The target is the antitoxin HicB from Rothia dentocariosa: MSIPREELYTYRVEWSEEDQEFVGTVAEFPSLSCLADSSLDALSGIQQVVLQAIGILGEEGKPVPEPYRLRQEPPTHSQDRFFGW

The starting binder is a nanobody: QVQLVESGGGLVQAGDSLRLSCAASGRTSSIRLMGWFRQALGKEREFVAVIRWSDGSTYYTDSVKGRFTISRDNAKNTVYLQMNSLKPEDTAVYYCARTNKNIGPFYAYEPFYDYWGQGTQVTVSS

Computed backbone of the complex, before any changes:
Amino acid sequence: MSIPREELYTYRVEWSEEDQEFVGTVAEFPSLSCLADSSLDALSGIQQVVLQAIGILGEEGKPVPEPYRLRQEPPTHSQDRFFGW
Amino acid sequence: QVQLVESGGGLVQAGDSLRLSCAASGRTSSIRLMGWFRQALGKEREFVAVIRWSDGSTYYTDSVKGRFTISRDNAKNTVYLQMNSLKPEDTAVYYCARTNKNIGPFYAYEPFYDYWGQGTQVTVSS
């Protein structure tokens, strides 16, 4: 199974008033985050964490979460198939 | 500047207890995980224990579960490692480490830890 590129995951950067720093997060790995003193560094930091994490999982033969943007969303009911064409 | 200062190492006999301390200074509001690694002579450094700063959750390597307890004092930005029932195979240099990242379940991966202490020697004689 190929390891997804880390850029394809769903990242968010927010200011934390409590920490007085930016927090980078990733939706597909809810336990991962990175603090930094700029939004660019927080984004770069969390992307590096994800890059290393998916590498570790791949080496260990463990499942790597698929990025949400690559998942085929299942139909919620049959009407959705009409709109998908 | 960020510093980690370890103390409490020493020479003890098998079965004894020992308590390590590590005090953090600098950028302490960003601490997410803080804990301990160890390196025996001629071996790679290995994860021992870590505590999550937000809620006090703890994680241990299998060989120390039930014998070692990690704890923290948030007001002092200090982590402790209570080591009970020590065995000769626990002999190592113990390093304090901290990160500004939440990295579960990858607690044992050294590159995720941003700052390291100088190490304190623990020697357990049989």

The site on HicB pairs a strand, S33 to A36, with a helix face carrying V49, Q52, A53, I56 and L57. In the binder's CDR3 loop, N100 and N102 form backbone hydrogen bonds with the strand, while F106, Y109 and F112 rest on the helix. In CDR1, R27 and R32 form salt bridges with the target's E21 and D19, respectively.

Residues are numbered sequentially along each chain. Every structure and binding outcome here is computed rather than measured.

## Step 1: K101Y

Editing the binder's K101 to tyrosine lowers predicted affinity. The lysine lies against the target's C34 and V49, between strand and helix. The variant cannot be placed reliably, perhaps because a rigid ring fits that space poorly.

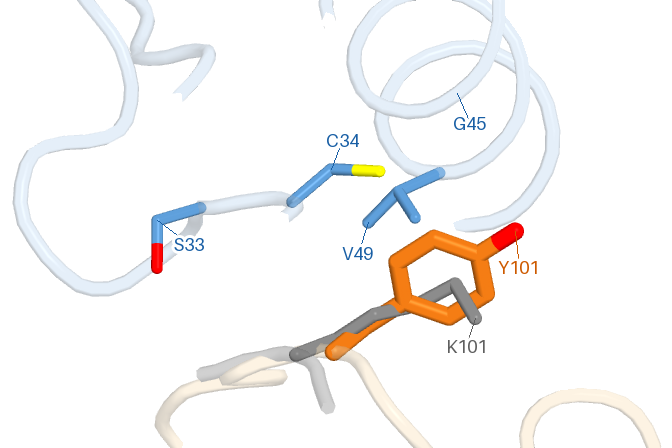
K101Y near target C34 and V49, with the old side chain gray, the new one orange and target residues blue. Each close-up shows one of several predicted models, with close polar atoms joined by dashes; only those that persist from model to model count as bonds in the text.

## Step 2: K101V

Predicted affinity is also lower with K101V, and the binding geometry is again uncertain. Valine is hydrophobic but short and branched, so it may not reach the target's C34 and V49 the way lysine does.

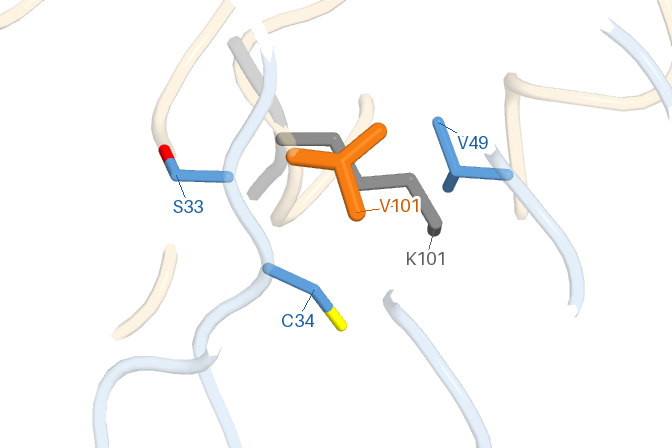
K101V beside target S33, C34 and V49.

## Step 3: S30V, N102L and G104N

Together, S30V, N102L and G104N lower predicted affinity. In the starting design, S30 only grazes the target, while N102 hydrogen-bonds to HicB's S33 and the G104 backbone to its S31. Leucine cannot make side-chain hydrogen bonds, and asparagine may crowd glycine's place, but with combined edits and no dependable structure, the cause stays open.

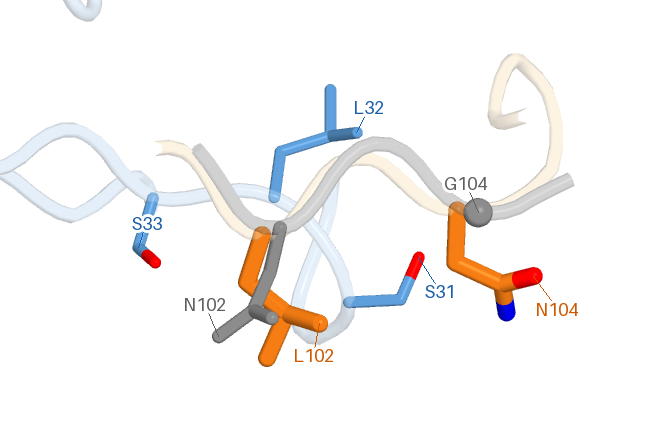
N102L and G104N, overlaid on the earlier design's pose, with target S31, L32 and S33.

## Step 4: K101F

K101F gives lower predicted affinity. No trustworthy arrangement replaces lysine's contacts with the target's C34 and V49. Since phenylalanine is tyrosine without the hydroxyl, that group alone is unlikely to explain step 1.

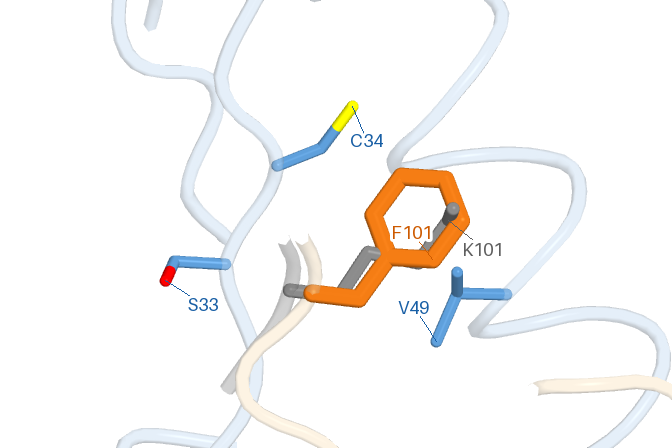
K101F with target S33, C34 and V49.

## Step 5: F106I

With F106I, predicted affinity drops. The phenylalanine covers a hydrophobic patch formed by the target's L32, A53, I56 and L57. The smaller isoleucine probably cannot span it, though the variant's placement is too uncertain to tell.

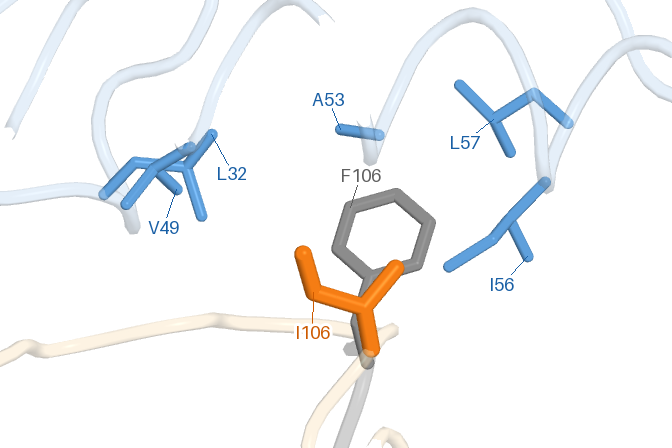
F106I among target L32, A53, I56 and L57.

## Step 6: F112N

F112N lowers predicted affinity, so the starting design is still the current lead. The ring leans on the target's V49 and Q52, and without it no clear binding mode emerges. A small polar amide seems a poor substitute on this helix face.

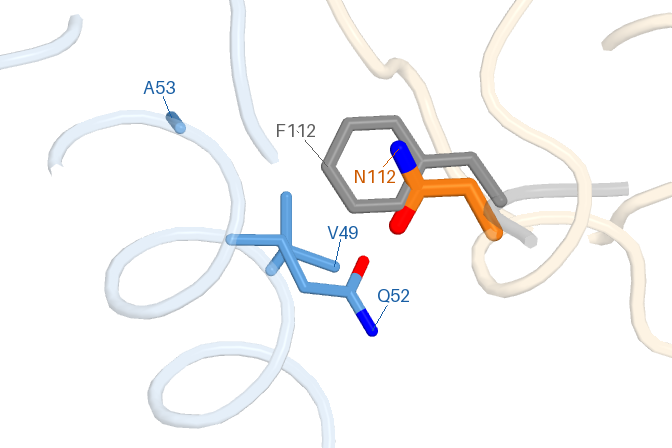
F112N facing target V49, Q52 and A53.

## Step 7: P111T

Predicted affinity is much higher with P111T, which becomes the current lead. Proline only brushes the target's Q52, whereas threonine, which carries a hydroxyl, hydrogen-bonds to it. The binder's Y109 also gains a hydrogen bond to the target's E60, suggesting that removing proline's constraint lets the loop settle against the helix.

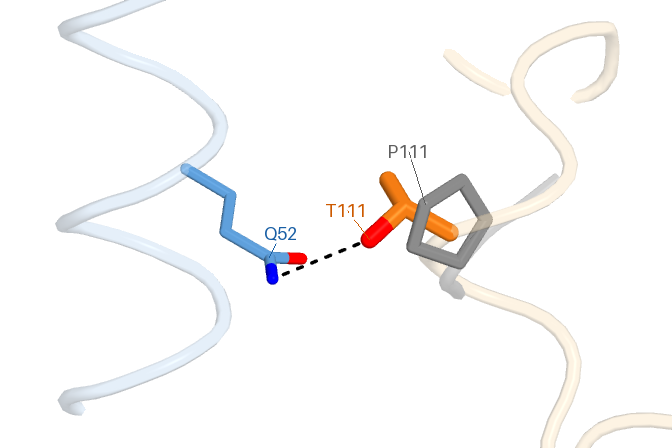
P111T next to target Q52.

## Step 8: S30V, I103V and Y109D

Combining S30V, I103V and Y109D makes predicted affinity much lower. V30 gains packing on the target's E21 and L35, and position 103 remains marginal. D109 still touches the target's I56 but loses the hydrogen bond to E60. Putting a negative charge near that glutamate is a plausible cause, although the edit is not tested alone.

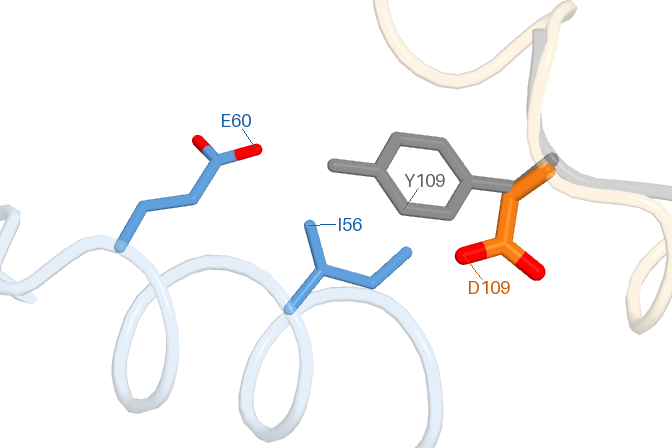
Y109D with target I56 and E60.

## Step 9: I103V, Y109F and F112G

Predicted affinity falls sharply with I103V, Y109F and F112G, and the complex cannot be modelled with confidence. Y109F removes the hydroxyl that can bond to the target's E60, while F112G deletes the ring covering its V49, Q52 and I56. Either loss could matter, and a contribution from I103V cannot be excluded.

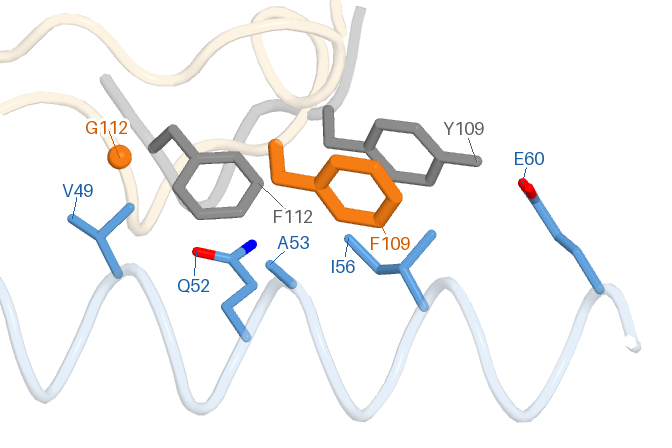
F112G and Y109F along target V49, Q52, I56 and E60.

## Step 10: S30D, L33A and G104P

S30D, L33A and G104P raise predicted affinity, and all three join P111T in the current lead. D30 now rests on the target's E21, and P104 packs against its S31 with a backbone hydrogen bond. Binder position 33 makes no lasting contact before or after.

Nearby, the binder's S29 gains a hydrogen bond and packing with the target's E21, and I103 settles on the target's L32. Proline may stiffen CDR3 in a useful shape, but no single edit can take the credit.

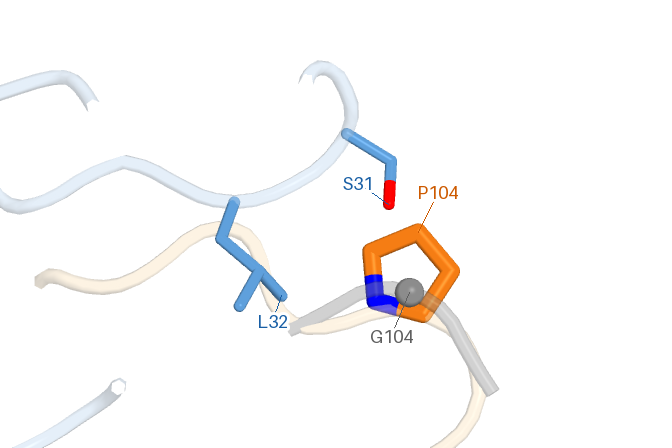
G104P beside target S31 and L32.

## Step 11: D30L

D30L gives higher predicted affinity and is carried forward. Aspartate touches only the target's E21, while leucine also reaches L35 and A36, and the binder's F112 adds contact with A53 on the helix. Trading a negative charge beside a glutamate for hydrophobic packing apparently outweighs the losses, which include R27's salt bridge to E21 and a hydrogen bond from N100 to the target's L35.

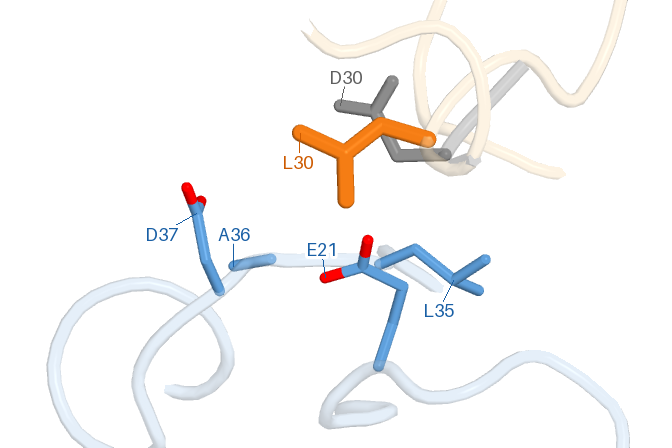
D30L with target E21, L35, A36 and D37.

## Step 12: R27F

Predicted affinity is much lower after R27F. In the current lead, the arginine forms a salt bridge with the target's D37, whereas phenylalanine finds no stable partner. The binder's S29 also lets go of HicB's E21, and L30 of its L35, so the charge pair may anchor this stretch of CDR1.

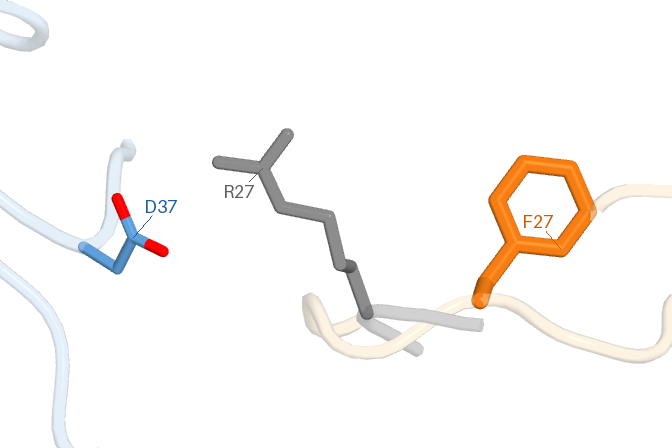
R27F near target D37.

## Step 13: K101T

K101T lowers predicted affinity. Threonine keeps contact with the target's C34 and V49, but its neighbours shift: N102 loses a hydrogen bond to the target's S33, while N100 and N102 gain others to the target backbone. The binder's S29 also loses its packing on E21. These mixed changes do not clearly explain the result.

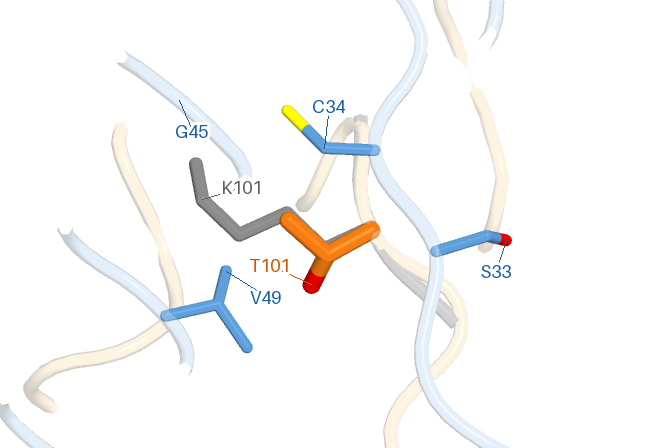
K101T among target S33, C34, G45 and V49.

## Step 14: L30S

Restoring the original serine with L30S reduces predicted affinity. Where leucine covers the target's E21, L35 and A36, serine only skims E21 and L35. The binder's S29 loses its hold on E21, and F112 its contact with the target's A53. This supports the idea that leucine contributes packing beyond simply removing aspartate's charge.

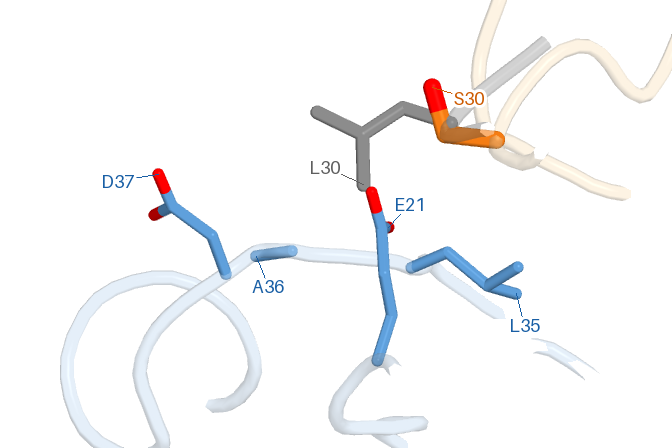
L30S beside target E21, L35, A36 and D37.

## Step 15: L30K, P104L and F112M

With L30K, P104L and F112M, predicted affinity is far lower. K30 forms salt bridges with the target's E21 and D37 but gives up L35 and A36. L104 keeps the backbone bond to the target's S31 without the packing, and M112 no longer reaches V49 on the helix.

The binder also loses S29's contacts with E21 and N100's backbone pairing with L35. The new salt bridges apparently cannot compensate, though the edits' separate effects are unknown.

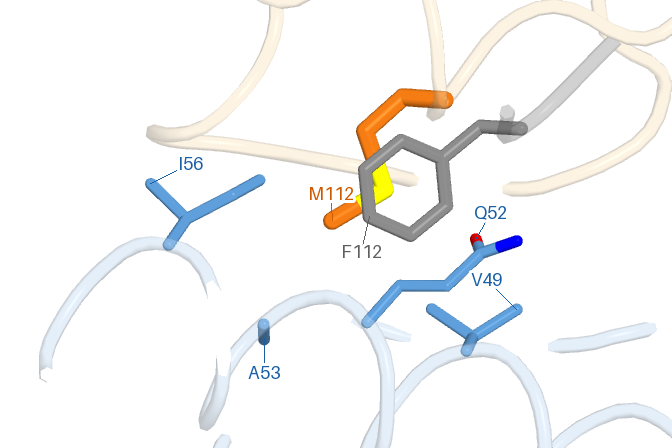
F112M against target V49, Q52, A53 and I56.

## Step 16: L30E

L30E leaves predicted affinity much lower. Glutamate loses leucine's contacts with the target's L35 and A36 and sits close to its negatively charged E21. Repulsion and lost packing probably both count, even though the binder's N100 regains a hydrogen bond to the L35 backbone.

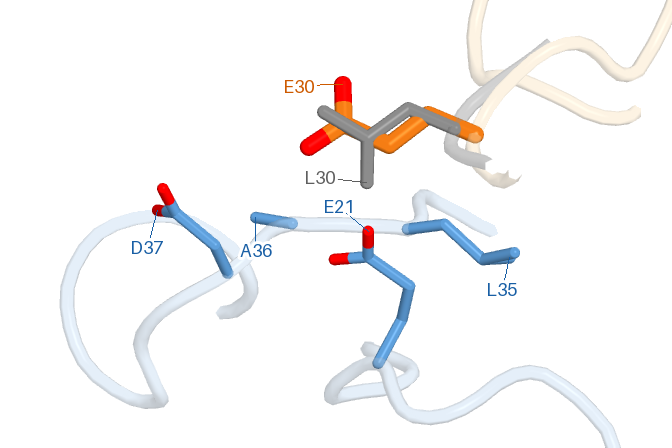
L30E with target E21, L35, A36 and D37.

## What HicB wants from a binder

The best design comes from step 11. It carries S30L, L33A, G104P and P111T, with a confidently modelled interface and much higher predicted affinity than the start.

Its sequence is: QVQLVESGGGLVQAGDSLRLSCAASGRTSLIRAMGWFRQALGKEREFVAVIRWSDGSTYYTDSVKGRFTISRDNAKNTVYLQMNSLKPEDTAVYYCARTNKNIPPFYAYETFYDYWGQGTQVTVSS

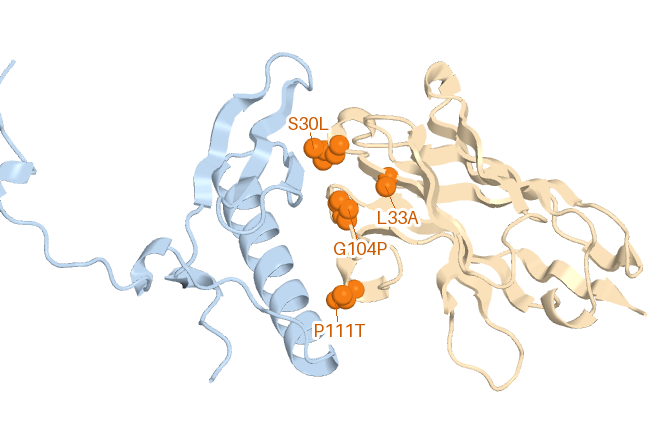
The final complex, with the target pale blue, the binder pale orange and side chains that differ from the start as orange spheres.

Against the target's helix, the predictions favor aromatic rings at binder positions 106 and 112, with hydrogen-bonding side chains alongside: Y109 for the target's E60 and T111 for its Q52. Along the strand, they favor keeping the backbone pairing of N100 and N102 and the long, flexible lysine at 101. Proline fits at 104, though its benefit is seen only together with other edits.

In CDR1, the favored arrangement has R27 and R32 pairing with the target's D37 and D19, S29 bonding to its E21, and a hydrophobic leucine at 30 reaching its L35 and A36. The predictions argue against acidic or very small residues in place of that leucine, aromatic or short branched residues at 101, shrinking the rings on the helix, and giving up the salt bridge at 27.